The chemical problem at this site was how to cover a mostly helical surface where leucine, isoleucine, valine and methionine side chains lay among charged ones. Burying the first kind is favorable, while taking water from the second costs energy unless a partner replaces it. The target was a phage ABA sandwich domain-containing protein from the Patescibacteria group, possibly a single domain of it.

Target sequence: MIISQSKIDYALTLVRPAAEEILQAVGMTWGPQWVEGVVSVPGLNDFYFHLGRRCDEWDPEWGEKKDFREIAKCKLRLAKRLRMNTSTAVALFSWLLEEGDYLYPGGIYRDGIACAASGAKGRVDESLSEIVVSAIIMVAQLEADARKEHKQMLI

The starting design was a 66-residue minibinder with three helices: SAREAIRQLVEFLRRAFANDDAFDGDGPPFNGMSAEEFRRKLRELALQILLEMAEEDDDFRDFLRN

Predicted complex (target, then binder):
Amino acid sequence: MIISQSKIDYALTLVRPAAEEILQAVGMTWGPQWVEGVVSVPGLNDFYFHLGRRCDEWDPEWGEKKDFREIAKCKLRLAKRLRMNTSTAVALFSWLLEEGDYLYPGGIYRDGIACAASGAKGRVDESLSEIVVSAIIMVAQLEADARKEHKQMLI
Amino acid sequence: SAREAIRQLVEFLRRAFANDDAFDGDGPPFNGMSAEEFRRKLRELALQILLEMAEEDDDFRDFLRN
Repeated sequence: MIISQSKIDYALTLVRPAAEEILQAVGMTWGPQWVEGVVSVPGLNDFYFHLGRRCDEWDPEWGEKKDFREIAKCKLRLAKRLRMNTSTAVALFSWLLEEGDYLYPGGIYRDGIACAASGAKGRVDESLSEIVVSAIIMVAQLEADARKEHKQMLI
Repeated sequence: SAREAIRQLVEFLRRAFANDDAFDGDGPPFNGMSAEEFRRKLRELALQILLEMAEEDDDFRDFLRN
């Protein structure tokens, strides 16, 4: 893959307007309207991100405060270990689960890229992770196309 | 436009999650849609938005080259 940290950052910039609308429309009705996330691309350090409305304070009516970044890392670890979405692992491959695995949706494994998000409903978390991976793949494809046009066949 | 494409994606998700009780995402899967069909459509709608936004961002076209 020809992805760099700056191209991952650009991909997330493309995602942010849609992510904000999604979180407002189908996110938590009694909780935070954001997610913490992490994406892992082979050969790069993990990239941490935040999508949705920034919230500096936790509302006690949401219940006990959770470390969504740490939860996203747990989802990522499961998705990377099994090379499949966390929802798939739990639903169809439960004998491969181990002590300490985080068993909720939100982790994606696709085409060598892993991404996970946490903070909304599990299915919304998973959908946002899928959108992030789609953006990264698209940016990588645009870069590859641009290099072919300039006859830069090696990266 | 990217704004109209975002509305389409949001409506798709509203329909897909209409009967989701939201507790831990354990509700009925995708309102009668298979998980594969849901992911295929999600990817399609997402790419439409992302490509339109990239096309509308003249400042970033050179970014991809350099």

All structures and binding outcomes here came from computation, and none was measured. Every swap was in the binder, and each trial was built on and compared with the current lead, initially the starting design.

## Trial 1: positions 13 and 39

Introducing Leu13 to Gln and Arg39 to Lys gave a large decline in predicted binding. In the first helix, Leu13 had rested against target Ile22 and Val26. In the second, Arg39 had hydrogen-bonded to target Ser87 and formed a salt bridge with target Glu126. The variant could not be placed reliably. An amide on a greasy patch was a plausible cause, though the shorter lysine could also have contributed.

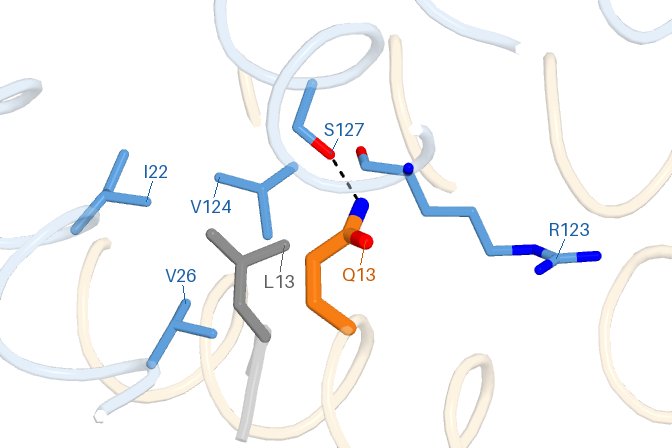
Leu13 to Gln near target Ile22 and Val26, with the old side chain gray, the new one orange and target residues blue. Throughout, dashed lines are the polar contacts of just the one model drawn; the description keeps to bonds found in a majority of the models.

## Trial 2: positions 29 and 42

With Pro29 to Met and Leu42 to Phe, predicted affinity fell sharply. Pro29, in the long loop, had only grazed target Arg123, and methionine found no lasting partner. Phe42, in the second helix, met the same target residues as leucine: Ser127, Glu130 and Ile131. The contacts left the drop unexplained, although the ring may have fitted poorly.

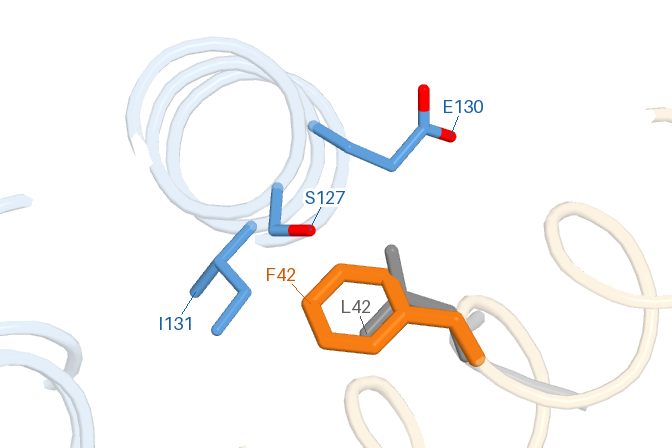
Leu42 to Phe beside target Ser127, Glu130 and Ile131.

## Trial 3: positions 30 and 63

For predicted binding, Phe30 to Asp with Phe63 to Glu was inconsequential. Loop position 30 brushed target Arg123 either way. In the third helix, Phe63 had covered target Ser6 and Lys7, whereas glutamate hardly reached Lys7. Binder Arg39 lost its salt bridge, while binder Asp20 and Asp26 picked up target Arg123 and Pro105, respectively. These gains may have offset the losses.

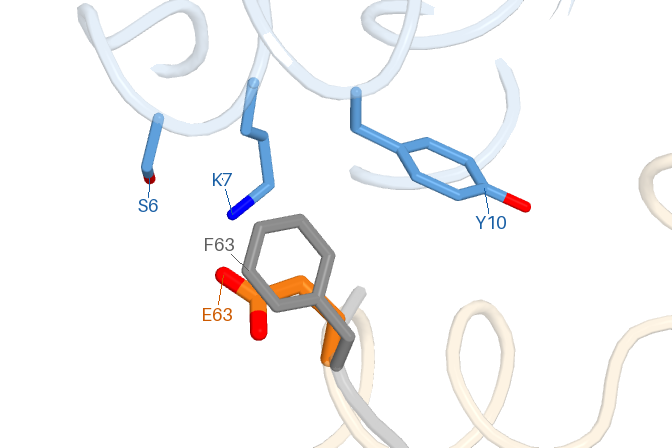
Phe63 to Glu near target Ser6, Lys7 and Tyr10.

## Trial 4: positions 22 and 64

Ala22 to Trp with Leu64 to Glu came out as probably a much worse binder. Ala22 had sat in the loop, just touching target Lys121, and Leu64 in the third helix had leaned on target Leu142. No dependable complex emerged. Either a charge against that leucine or a bulky ring in the loop could have been responsible.

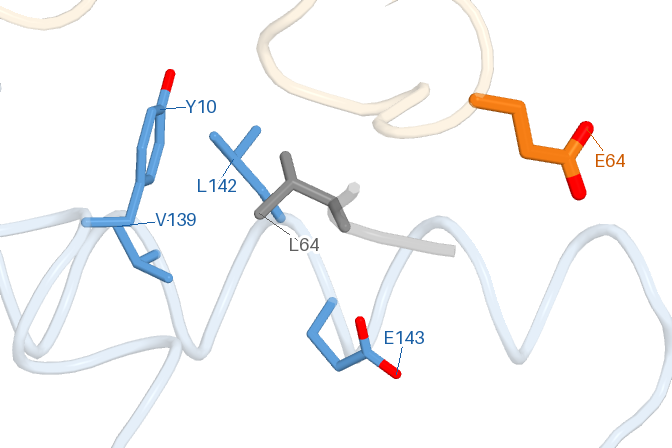
Leu64 to Glu near target Val139, Leu142 and Glu143, with the variant laid onto the earlier design's pose.

## Trial 5: positions 33 and 54

Introducing Met33 to Leu and Ala54 to Val improved predicted binding. Loop position 33 had no persistent target contact before or after. In the second helix, Ala54 had fallen just short of target Tyr10, Leu14 and Met138, while valine packed against target Leu14 and Leu142. Its extra methyl groups plausibly filled a nonpolar gap, though neither swap was tested alone. Both were carried forward as the current lead.

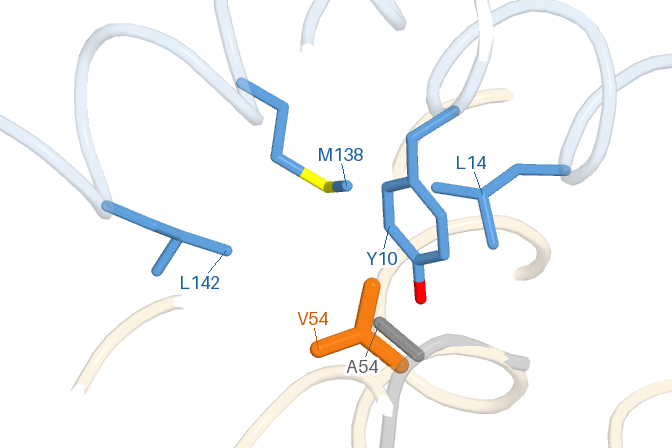
Ala54 to Val among target Tyr10, Leu14, Met138 and Leu142.

## Trial 6: positions 54 and 63

With Val54 to Ala and Phe63 to Leu, predicted affinity dropped steeply. Alanine gave up the packing on target Leu14 and Leu142. Position 63 shifted from target Ser6 and Lys7 to Lys7 and Tyr10, and binder Leu13 lost target Val26. Since position 63 had tolerated glutamate, reopening the gap at 54 seemed the likelier cause.

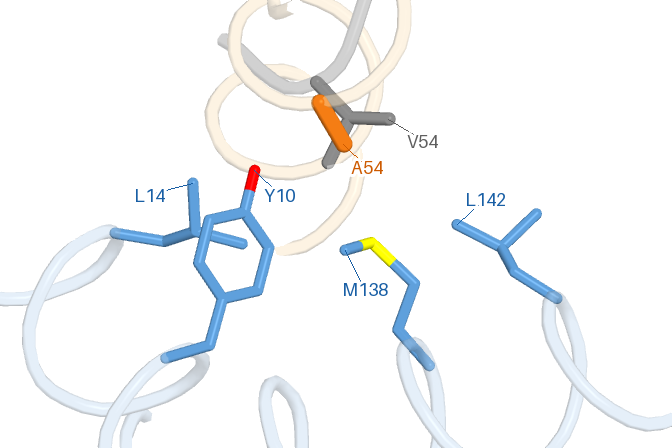
Val54 to Ala facing target Leu14, Met138 and Leu142.

## Trial 7: positions 29 and 51

Pro29 to Leu with Leu51 to His made little difference to predicted binding. Neither residue at 29 engaged the target, though binder Phe30 came away from target Arg123. In the second helix, histidine kept leucine's contact with target Met138, suggesting an edge position with room for polarity. The tolerance at 29 also shifted suspicion for trial 2 toward Phe42.

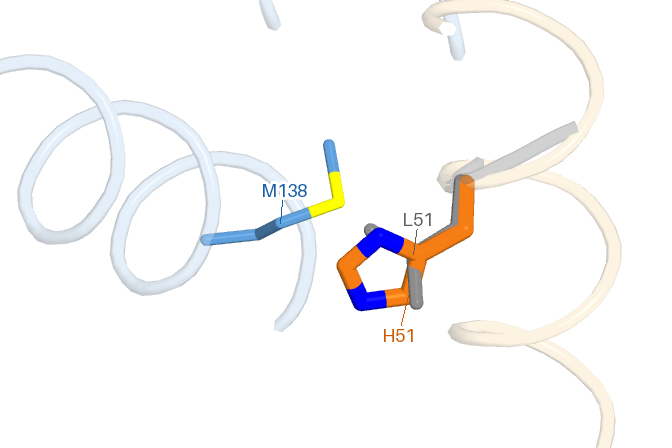
Leu51 to His next to target Met138.

## Trial 8: positions 13 and 42

Leu13 to Asn with Leu42 to Met was probably a far weaker binder, and its placement was uncertain. The original leucines had covered target Ile22 and Val26, and target Ser127, Glu130 and Ile131, respectively. Asparagine is short and polar, so it likely suited the first patch poorly, as glutamine may have. Methionine's share could not be separated out.

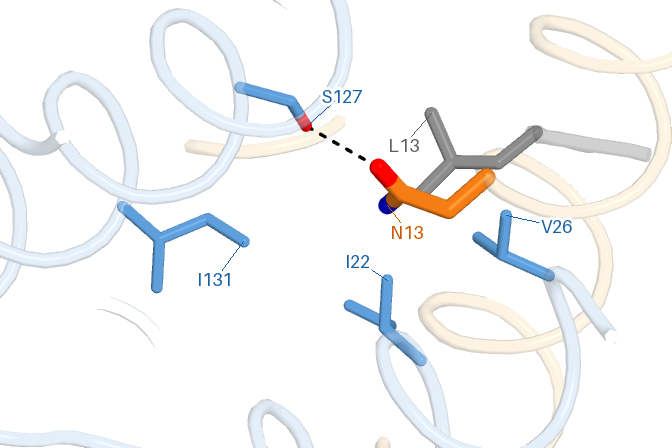
Leu13 to Asn near target Ile22, Val26 and Ile131.

## Trial 9: positions 13 and 20

Introducing Leu13 to Ile and Asp20 to His brought a decline in predicted binding. Isoleucine still met target Ile22 and Val26, but binder Phe17 lost Val26. Asp20, late in the first helix, had formed a salt bridge with target Arg123, which histidine did not replace. The missing charge pair, or isoleucine's branching close to the backbone, could have explained the loss.

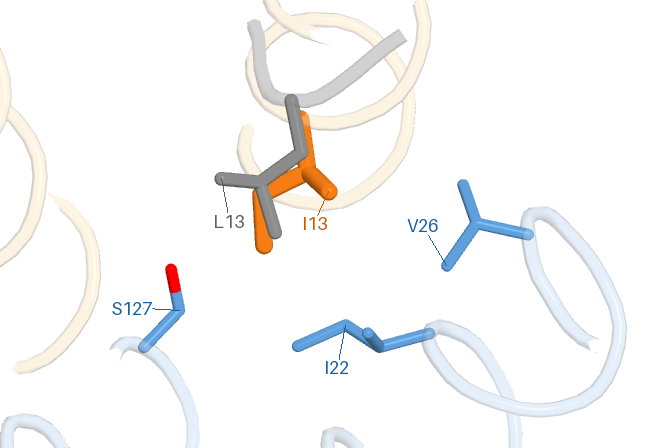
Leu13 to Ile beside target Ile22, Val26 and Ser127.

## Trial 10: positions 23 and 51

With Phe23 to Asp and Leu51 to Arg, predicted affinity stayed about where it was. Phe23 had skimmed target Lys121 and Gly122 from the loop, and aspartate hydrogen-bonded to the backbone of that glycine. Arg51 largely let go of target Met138. Either both changes were minor or they canceled, and an exposed hydrogen bond often earns little because water competes for it.

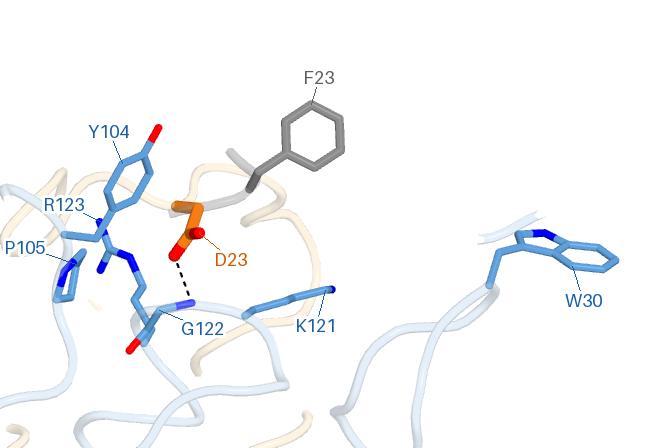
Phe23 to Asp near target Lys121, Gly122 and Arg123.

## Trial 11: positions 17 and 38

For predicted binding, Phe17 to Leu with Phe38 to Leu was very harmful, leaving no trustworthy binding mode. In the first helix, Phe17 had spanned target Val26, Arg123 and Val124. Phe38, in the second, had only grazed target Ser127, so any role it had was perhaps in supporting the binder's fold. This trial alone could not say which ring mattered.

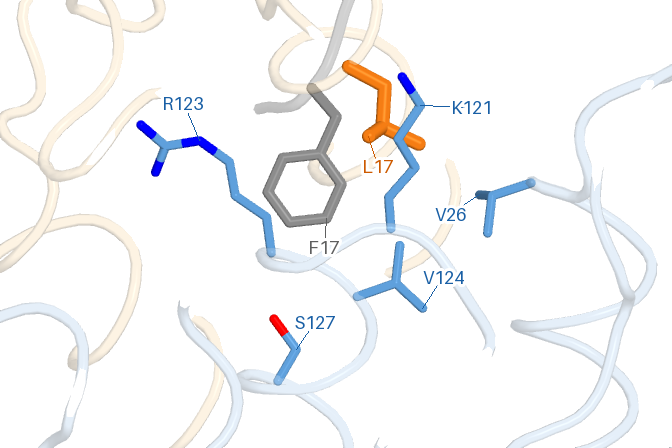
Phe17 to Leu among target Val26, Arg123 and Val124.

## Trial 12: positions 23 and 46

Phe23 to Leu with Ala46 to Ser was probably neutral for binding. Leucine dropped the faint contacts with target Lys121 and Gly122. In the second helix, serine sat against target Ile131 as alanine had, presumably because it was nearly as small.

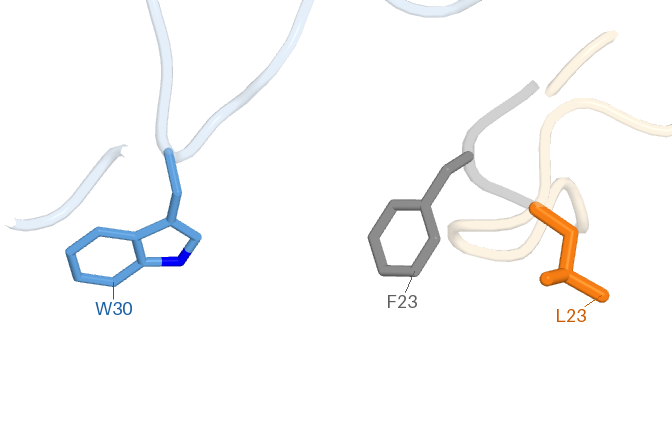
Phe23 to Leu with target Trp30.

## Trial 13: positions 13 and 27

Introducing Leu13 to Met and Gly27 to Gln produced no real shift in predicted binding. Methionine preserved the packing on target Ile22 and Val26, and loop position 27 lost only a marginal touch on target Arg123. Set against the two amides and isoleucine, this suggested that position 13 suited a nonpolar side chain unbranched near the backbone.

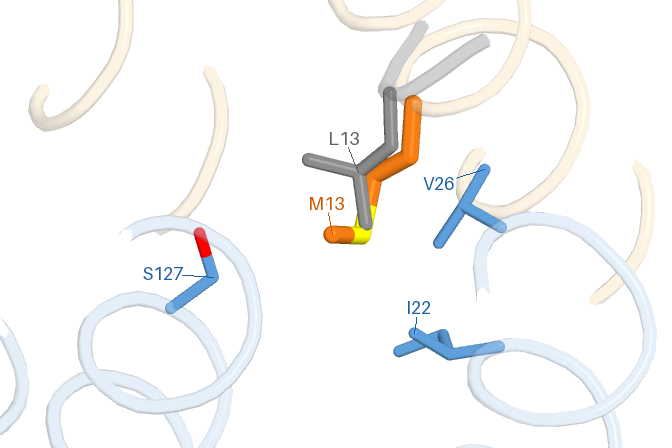
Leu13 to Met against target Ile22 and Val26.

## Trial 14: positions 23 and 51

With Phe23 to Leu and Leu51 to Ile, predicted affinity held steady. This time Leu23 settled against target Lys121, while Ile51 scarcely reached target Met138 and binder Leu13 lost target Val26. Both swapped positions had now accepted quite different side chains, as expected at the rim of an interface.

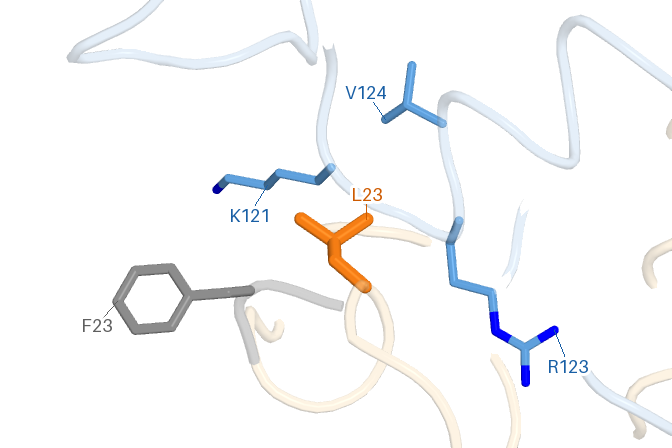
Phe23 to Leu near target Lys121, Arg123 and Val124, with the old binder laid onto the new pose.

## Trial 15: positions 14 and 42

For predicted binding, Arg14 to Tyr with Leu42 to Met was severely harmful, and no convincing complex formed. Arg14 had lain against target Ala25 from the first helix, and Leu42 against target Ser127, Glu130 and Ile131. Every replacement of Leu42 had accompanied a large loss, hinting that its shape mattered, although each came with a second swap.

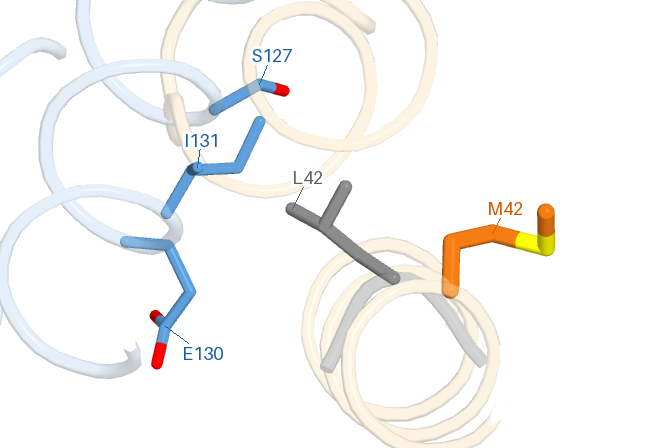
Leu42 to Met near target Ser127, Glu130 and Ile131, with the variant laid onto the earlier design's pose.

## Trial 16: positions 28 and 60

Pro28 to Ala with Phe60 to Ala was probably a better binder. The loop lost a slight touch on target Arg123. In the third helix, Phe60 had pressed on target Tyr10 and Leu142, whereas alanine only grazed Tyr10. Elsewhere, binder Asp21 gained a salt bridge to target Lys121, binder Leu64 reached target Lys7, and binder Arg65 reached target Ala146. Removing the ring may have let that helix reseat, and removing proline may have freed the loop. Both swaps joined the current lead.

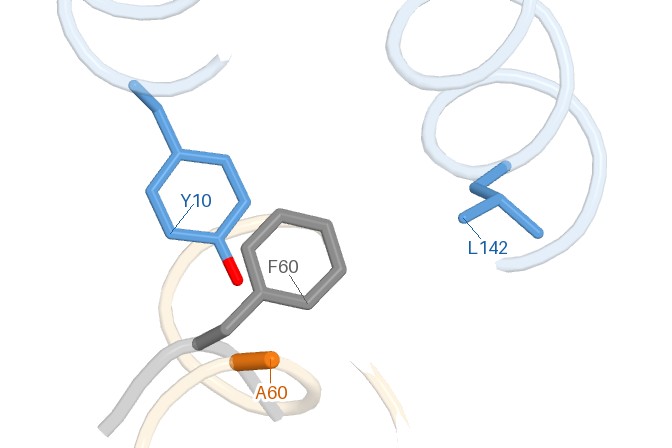
Phe60 to Ala beside target Tyr10 and Leu142.

## Trial 17: positions 17 and 22

Introducing Phe17 to Leu and Ala22 to Asp left predicted binding essentially unchanged. Leucine kept target Arg123 and Val124 but missed Val26. Position 22 stayed clear of the target, and binder Asp21 lost its new salt bridge. Neither contact appeared essential, which pointed toward Phe38 in trial 11, though the current lead had changed since then.

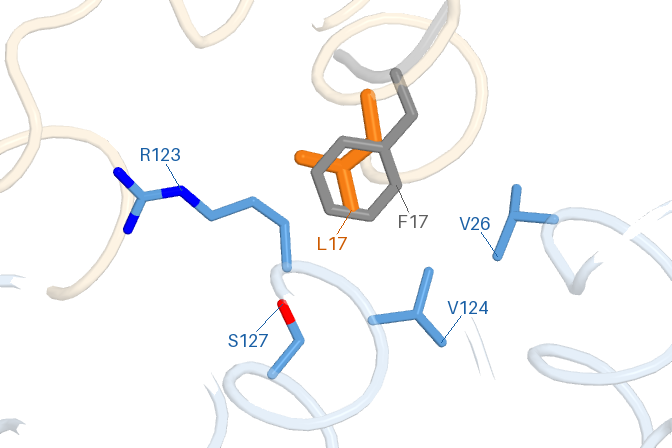
Phe17 to Leu near target Val26, Arg123 and Val124.

## Trial 18: positions 8 and 17

With Gln8 to Glu and Phe17 to Leu, predicted affinity barely moved. Position 8, in the first helix, made no sustained target contact in either form. Leu17 again held target Arg123 and Val124 without Val26, and binder Asp20 gained contact with that arginine. A smaller nonpolar side chain apparently sufficed at 17 in this background.

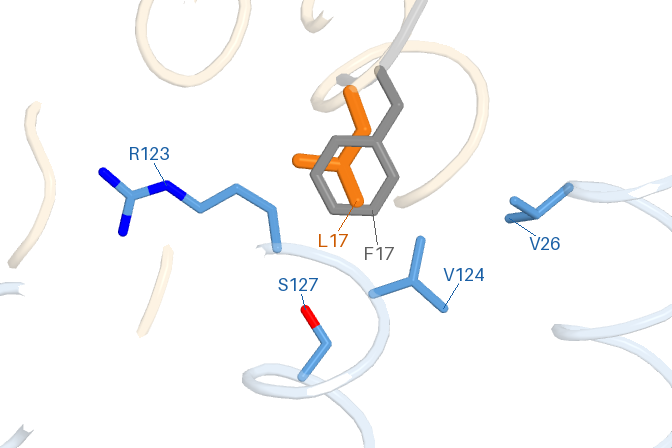
Phe17 to Leu alongside target Val26, Arg123, Val124 and Ser127.

## Trial 19: positions 38 and 63

For predicted binding, Phe38 to Leu with Phe63 to Tyr was highly damaging, with no reliable docking. Phe63 had covered target Ser6, Lys7 and Tyr10, while Phe38 had hardly met target Ser127. Both designs carrying Leu38 had lost their pose, so a structural role for Phe38 seemed plausible, though tyrosine could not be cleared.

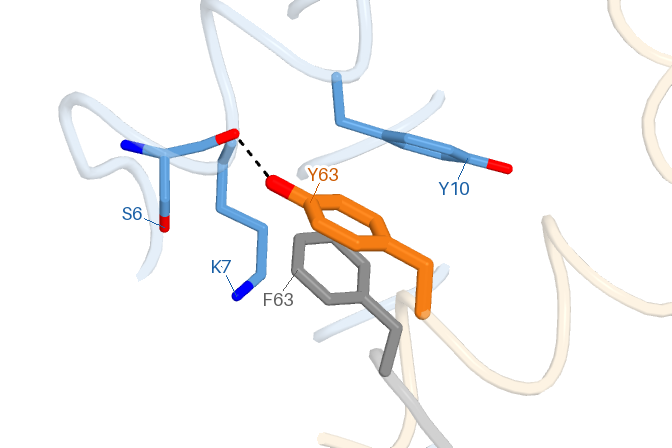
Phe63 to Tyr near target Ser6, Lys7 and Tyr10.

## What the target wanted from a binder

The best design overall came from trial 16 and carried Pro28 to Ala, Met33 to Leu, Ala54 to Val and Phe60 to Ala. It was predicted to bind far better than the start, with a confidently modelled interface.

Final sequence: SAREAIRQLVEFLRRAFANDDAFDGDGAPFNGLSAEEFRRKLRELALQILLEMVEEDDDARDFLRN

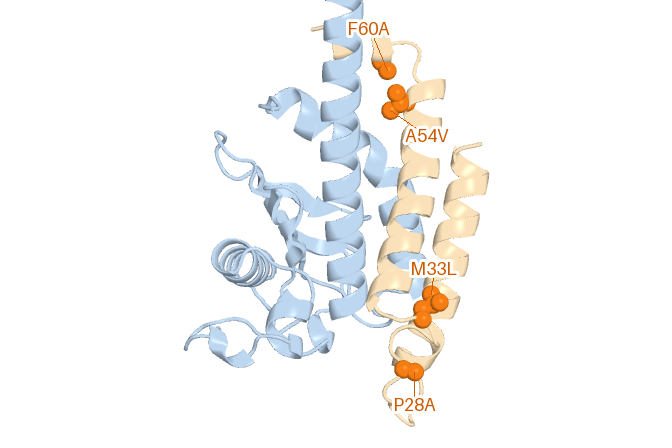
The final complex, with the target pale blue, the binder pale orange and side chains that differ from the start as orange spheres.

The predictions favored broad nonpolar coverage. Binder Ile6, Leu9, Val10 and Leu13 covered the target helix around Ala18 and Ile22, and binder Phe17 reached target Val26, Arg123 and Val124. Binder Leu42, Ala46, Leu47, Leu50, Met53 and Val54 spanned target Ile131, Met138, Leu14 and Leu142, with binder Arg43 pairing with target Glu130. Several of these positions were never varied, so their roles rested on modelled contacts alone.

Among the positions tested, the predictions favored leucine or methionine at 13, phenylalanine or leucine at 17, leucine at 42, a small residue at 46 and valine at 54. They also favored keeping Phe38 and Leu64, and having alanine at both 28 and 60. Positions 23 and 51 were permissive. The things to avoid were amides at 13, replacing Leu42, shrinking Phe38 or Val54, and possibly an acid at 64. Because all swaps came in pairs, each of these preferences remained an inference.